The starting design was a 122-residue nanobody directed at the ferredoxin subunit of 3-phenylpropionate/trans-cinnamate dioxygenase from Ekhidna.

Target sequence: MKVKLFESQAKAKEVLNDNEPRLVRAEGKEICIVRKGERIFAFQDACAHMGENLHKGKTNYLNEIVCPLHTYRFNMKTGEEAEQRCKSLKVYDIITDSEGIHLEI

Starting nanobody: QVQLQESGGGLVQPGGSLRLSCAASGYDSSYLFQNWVRQAPGEGREWVSGIDWKTGITYYADSVKGRFTIARDNVKNTLYLLMDSLKSDDTAVYYCARSPYIIDGSIQFDYWGQGTQVTVSS

A model of the two together, with the target as the first chain:
């Protein structure tokens, strides 16, 4: 199921600050999204370790989301935890086409 | 196409109450998030409250929590905003708006109503 988030890259940049995690609520799910340039990552908002809200965390130069509670680091593309200490995050596809930028849930 | 029309605005004294309505014509099941947004004179638009129409889960801006209640009537296809304990800085044009999702803090919505004026003044 696809949800159109933005009609263009210009709109995405207007709504999303670079490297600032945001919470999206769609289809009964809570999804953290992060824009880095023209790339948008989407993954479950609940940290796989203890369920902390990842949108309250920070990103780093390795394209990881850092959980604010225990500083677990997850790759935003793959969902994998940096030291494999817990299970991976569910990641969601972002699809860009002529009609816009879509979140696939 | 969905068309939205607000009503129920007016002049009220501080501490008073008001109920806004948003009647919708047309149907589109993909626009499940229904929202109230306000714009005070000379200011930008501020998201106030939203409801996930499918689940019934409600969301509120901190500035209105405990004072405002968003509600729905599925039979009438009508969204409500019950406003209690009104203050002068609640004075604004109130819009209803719809989208298939929400991003916290965003006012990006696909359909907007025309707005209804609420004035809180002693």

All structures and outcomes here were predicted rather than measured, and real binding may differ. Numbering runs sequentially along each chain, without an antibody scheme.

The binder's CDR3 lay along a target strand, with I102 and D104 hydrogen-bonded, backbone to backbone, to target R25 and L23. Binder Y101, I103 and Q108 met nonpolar target residues nearby, while F33 of CDR1 and Y59 of CDR2 rested against target R25.

## Trial 1: I103A

I103A shortened a CDR3 side chain that lay against target F6 and R22. Predicted affinity was severely compromised, and the starting design remained the baseline. The model could not place the variant reliably, suggesting that isoleucine's nonpolar bulk helped anchor the loop.

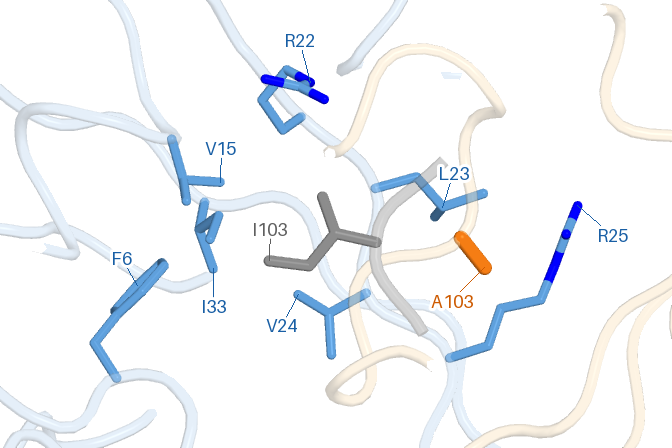
I103A, with the old side chain in gray, the new in orange, and target residues including F6, R22 and V24 in blue. Throughout, dashed lines are the polar contacts of just the one model drawn; the text goes by what most predictions agree on, which may be fewer bonds.

## Trial 2: F33Y+P100R+D104E

Before these replacements, binder F33 touched target R25 and A26, and P100 grazed target V3. Binder D104 hydrogen-bonded to target R22 and L23 and formed a salt bridge with R25. The model suggested that the combination raised affinity, and it became the baseline.

Y33 added a hydrogen bond to the backbone of target G28, R100 brushed target A26, and E104 kept the backbone bonds without the salt bridge. The tyrosine hydroxyl may have helped, but no replacement was tested alone in this trial.

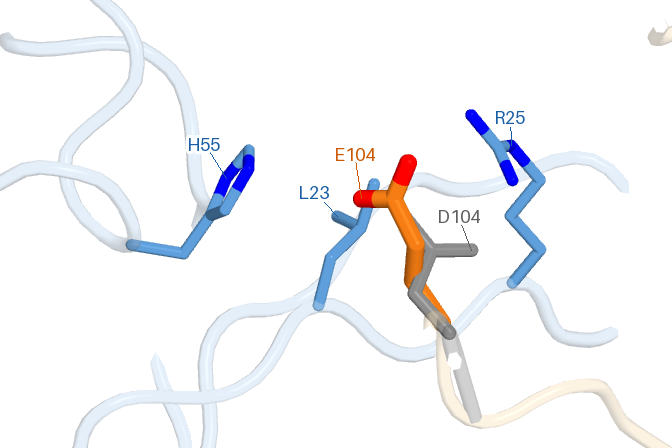
D104E beside target L23, R25 and H55.

## Trial 3: D52F

D52F replaced a CDR2 aspartate that scarcely reached target G28. The variant was predicted to bind more tightly than the baseline and was carried forward.

F52 settled against target E27 and G28, although binder Q108 lost contact with target K11. The ring probably covered this loop better, and removing a negative charge near target E27 may also have helped.

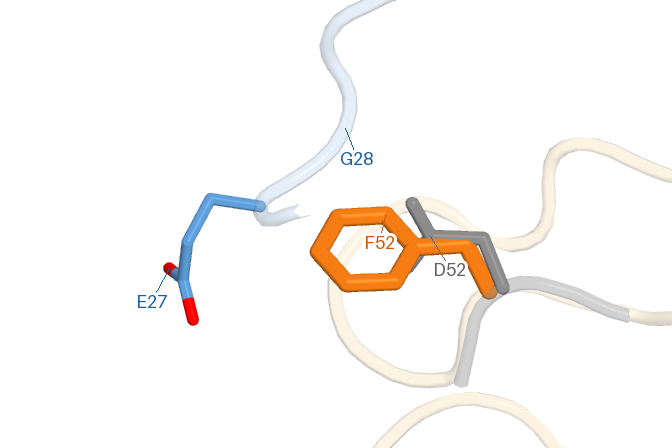
D52F beside target E27 and G28.

## Trial 4: F52S

F52S exchanged the ring covering target E27 and G28 for a small polar group. Computed affinity fell sharply, and F52 stayed. Serine made no lasting contact with the target, presumably because it was too short.

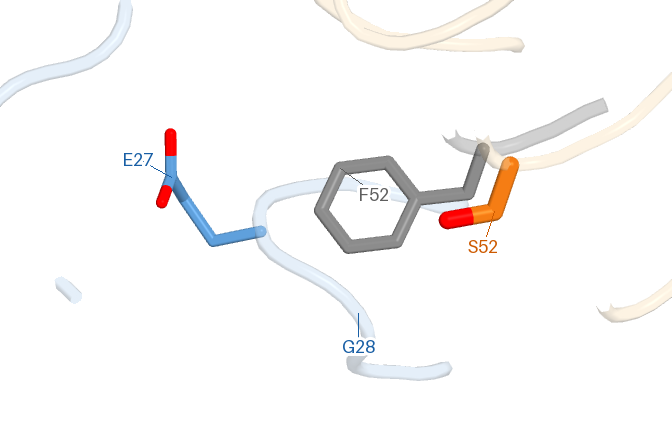
F52S near target E27 and G28.

## Trial 5: I102E+I103V+E104Y

These replacements altered the stretch where binder I102 and E104 paired with the target strand and I103 touched target F6 and R22. The model put affinity far below that of the baseline, which was retained.

The backbone bonds survived and E102 gained a salt bridge with target R25, but V103 no longer reached target F6. That lost contact may have mattered, though the individual effects could not be separated.

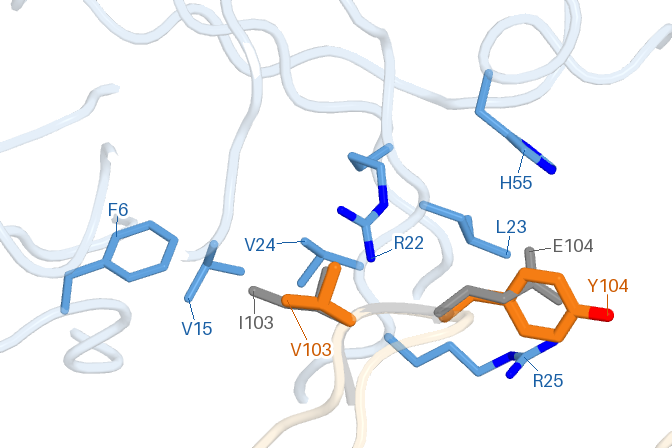
E104Y and I103V among target residues including F6, R22, L23 and R25.

## Trial 6: L32P

L32P replaced a CDR1 leucine that had no consistent contact with the target. This variant was expected to bind more tightly, and it became the baseline.

P32 only skimmed target E27. However, binder Y33 gained a hydrogen bond to that residue's backbone and I103 reached target V24, while Y101 lost target V3 and Q108 lost a hydrogen bond to target L5. Proline restricts backbone motion and may have held CDR1 in a more suitable shape.

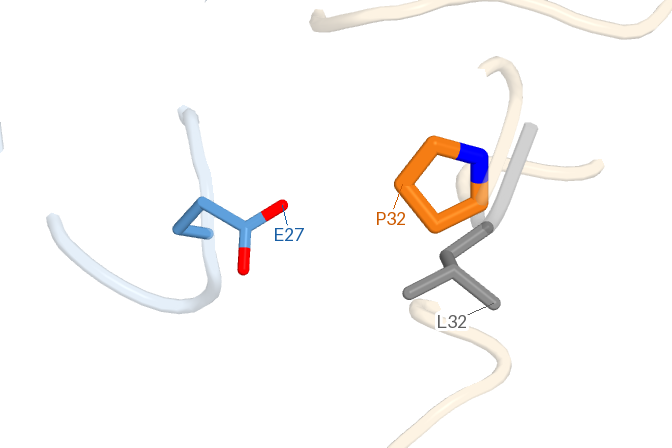
L32P beside target E27.

## Trial 7: Y33R

Y33R removed a tyrosine that lay against target R25 and A26 and hydrogen-bonded to the backbone of A26, E27 and G28. Modelled affinity was greatly compromised, so Y33 stayed.

No dependable binding arrangement emerged. A flexible arginine probably could not reproduce the ring's fit, and its charge may have been unwelcome near target R25.

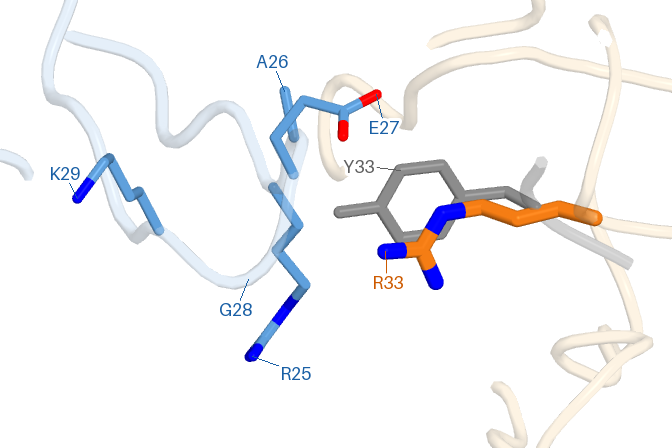
Y33R beside the target segment from R25 to K29.

## Trial 8: E104D

E104D restored the shorter acid. In this baseline, E104 made backbone hydrogen bonds with target R22 and L23 and also showed a salt bridge with R25. The model left affinity about where it was, and E104 was kept.

D104 preserved the backbone bonds but lacked the salt bridge, while binder Y101 regained target V3. The charge pair therefore seemed dispensable.

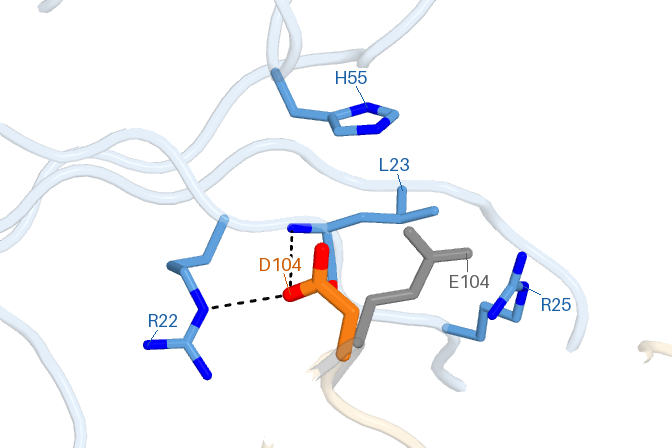
E104D with target R22, L23, R25 and H55.

## Trial 9: Y101F

Y101F removed the hydroxyl from a CDR3 tyrosine that touched target L5, V24 and A26 and hydrogen-bonded to the L5 backbone. The variant was predicted to bind about as tightly as the baseline and was not adopted.

F101 lost that bond and lay against target V3, L5 and A26, while binder Q108 bonded to the L5 backbone. The hydroxyl's contribution was apparently small or replaceable.

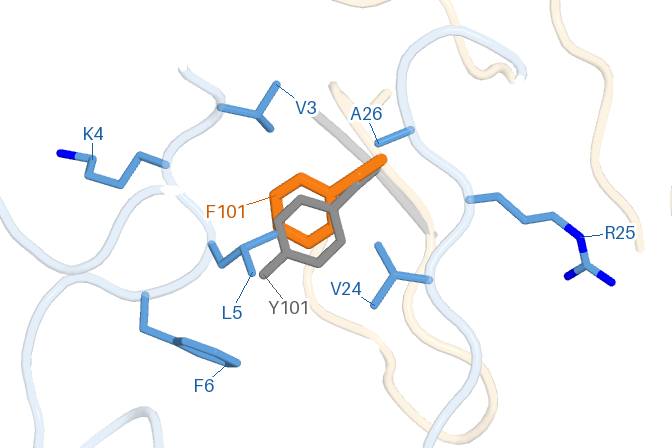
Y101F among target residues including V3, L5, V24 and A26.

## Trial 10: Y101Q

Y101Q put a flexible amide in place of the same ring beside target L5, V24 and A26. Predicted affinity was essentially unaltered, and the baseline stood.

Q101 hydrogen-bonded to the backbone of target K4 and L5 and still touched V24 and A26. Binder I102 gained contact with target R25, while I103 lost target R22. An aromatic ring did not appear necessary here.

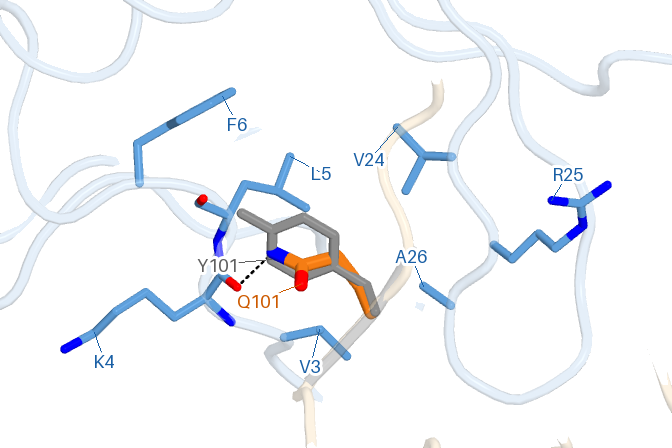
Y101Q among target residues including K4, L5, V24 and A26.

## Trial 11: Y101W

Y101W enlarged the ring that met target L5, V24 and A26. The model suggested lower affinity, and tyrosine was retained.

W101 hydrogen-bonded to the backbone of target K4 and L5 but lost V24. Phenylalanine had lost that contact without penalty, so tryptophan's bulk or shape was the likelier cause.

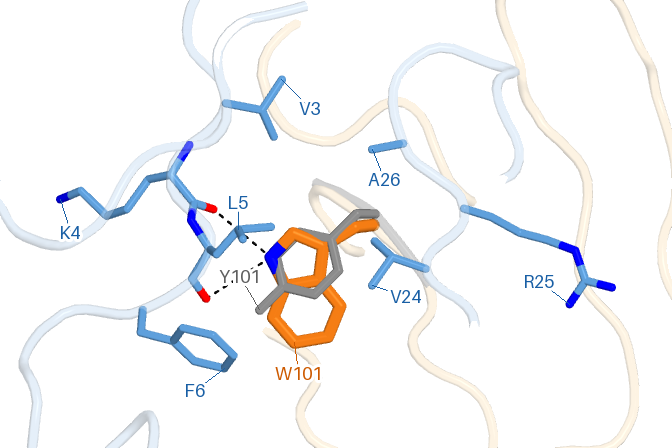
Y101W with target K4, L5, V24, A26 and their neighbours.

## Trial 12: I102D

I102D introduced an acid where the binder's backbone paired with that of target R25. The variant was expected to bind far less tightly and was set aside.

D102 kept the pairing and added a salt bridge with target R25, but binder Y101 and I103 both lost target V24. Aspartate favors strand geometry less than isoleucine and is costly to strip of water, which may have outweighed the charge pair.

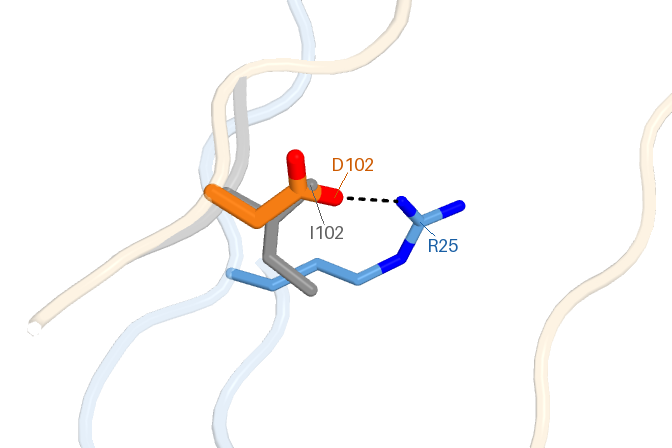
I102D beside target R25.

## Trial 13: Y33G+E104A+G105K

This trial changed binder Y33, which held the target segment from R25 to G28; E104, which engaged target R22, L23 and R25; and G105, which grazed target R22. Computed affinity dropped steeply, and the baseline stayed.

The model found no reliable placement. Losing the tyrosine was a plausible cause, given Y33R, but the other replacements could have contributed.

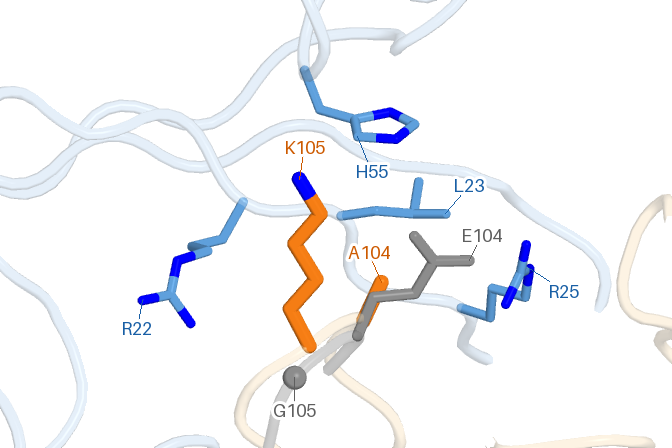
E104A and G105K near target R22, L23, R25 and H55.

## Trial 14: F52P

F52P put proline in place of the CDR2 ring resting on target E27 and G28. The model indicated much lower affinity, so F52 remained.

P52 made no persistent target contact. Binder Y33 also lost its hydrogen bond to target G28, and binder K54 its salt bridge with target E27, suggesting that phenylalanine supported neighbouring interactions.

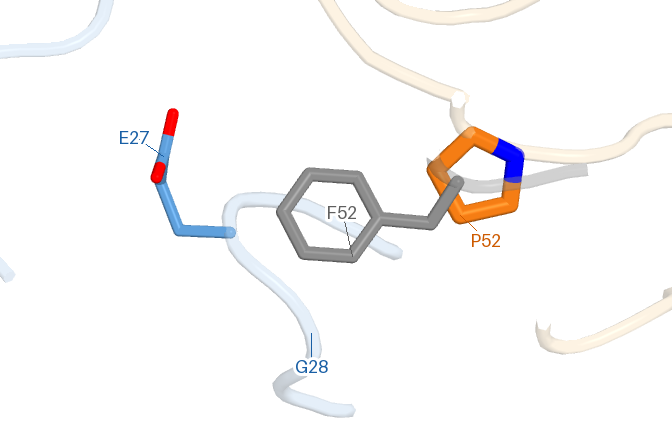
F52P near target E27 and G28.

## Trial 15: F52N+I103V+Q108W

Before these replacements, binder F52 covered target E27 and G28, and I103 met target F6, R22 and V24. Binder Q108 hydrogen-bonded to target K11 and touched V15. The variant was predicted to bind far more weakly and was not kept.

N52 only brushed target G28, V103 lost target F6, and W108 lay against target E14 and V15 without the K11 bond. Binder K54's salt bridge also disappeared. Any of these losses could have contributed.

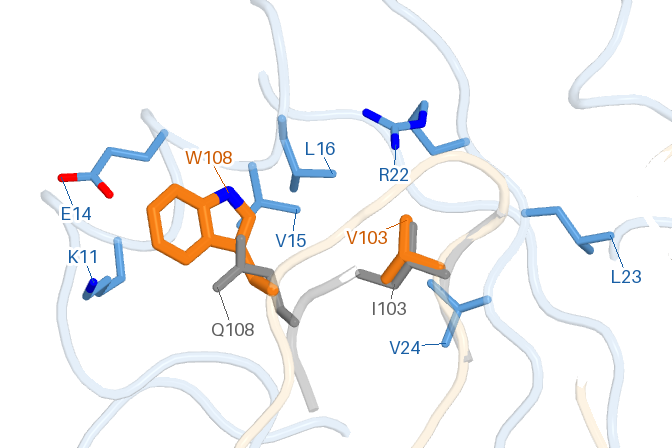
I103V and Q108W among target residues including K11, E14, V15, R22 and V24.

## Trial 16: F52H

F52H substituted a smaller, more polar ring for the one against target E27 and G28. Predicted affinity was heavily compromised, leaving the baseline unchanged.

H52 made only glancing contact with both residues, and binder K54 again lost its salt bridge. Aromatic character alone seemed insufficient without phenylalanine's larger nonpolar face.

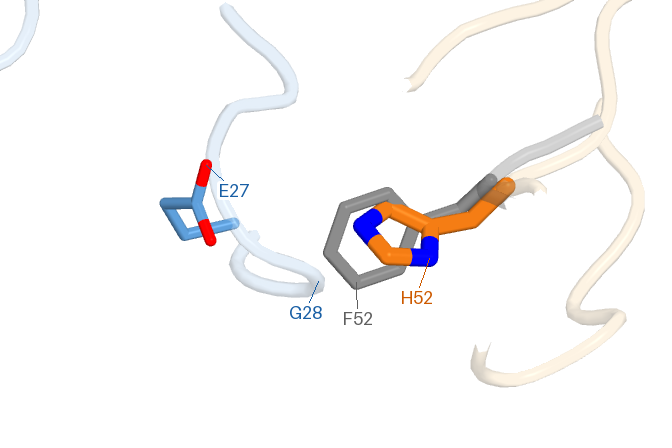
F52H beside target E27 and G28.

## What the predictions favored

The best design carried L32P+F33Y+D52F+P100R+D104E. Its interface was confidently modelled, and its predicted binding was far better than that of the start.

Final nanobody: QVQLQESGGGLVQPGGSLRLSCAASGYDSSYPYQNWVRQAPGEGREWVSGIFWKTGITYYADSVKGRFTIARDNVKNTLYLLMDSLKSDDTAVYYCARSRYIIEGSIQFDYWGQGTQVTVSS

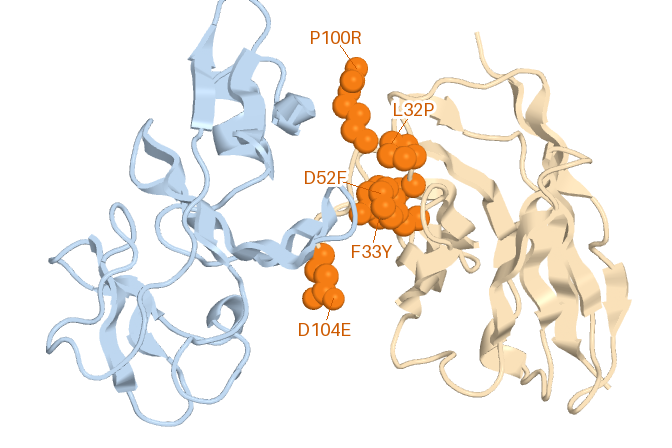
The final complex, with the target in pale blue, the binder in pale orange and side chains that differ from the start as orange spheres.

The predictions favored a binder whose CDR3 paired with the target strand from R22 to R25, with a nonpolar residue as large as isoleucine at 103 to reach target F6. They preferred isoleucine to aspartate at binder position 102 and accepted either acid at 104. Position 101 tolerated tyrosine, phenylalanine or glutamine.

At the target's E27 and G28 loop, they favored a binder with tyrosine at 33 for ring contact and hydrogen bonding, phenylalanine at 52 for nonpolar cover, and proline at 32, probably for loop shape. They argued against arginine at 33, small or polar residues or proline at 52, tryptophan at 101, truncation at 103, and an added salt bridge at 102 gained at the expense of close nonpolar contact.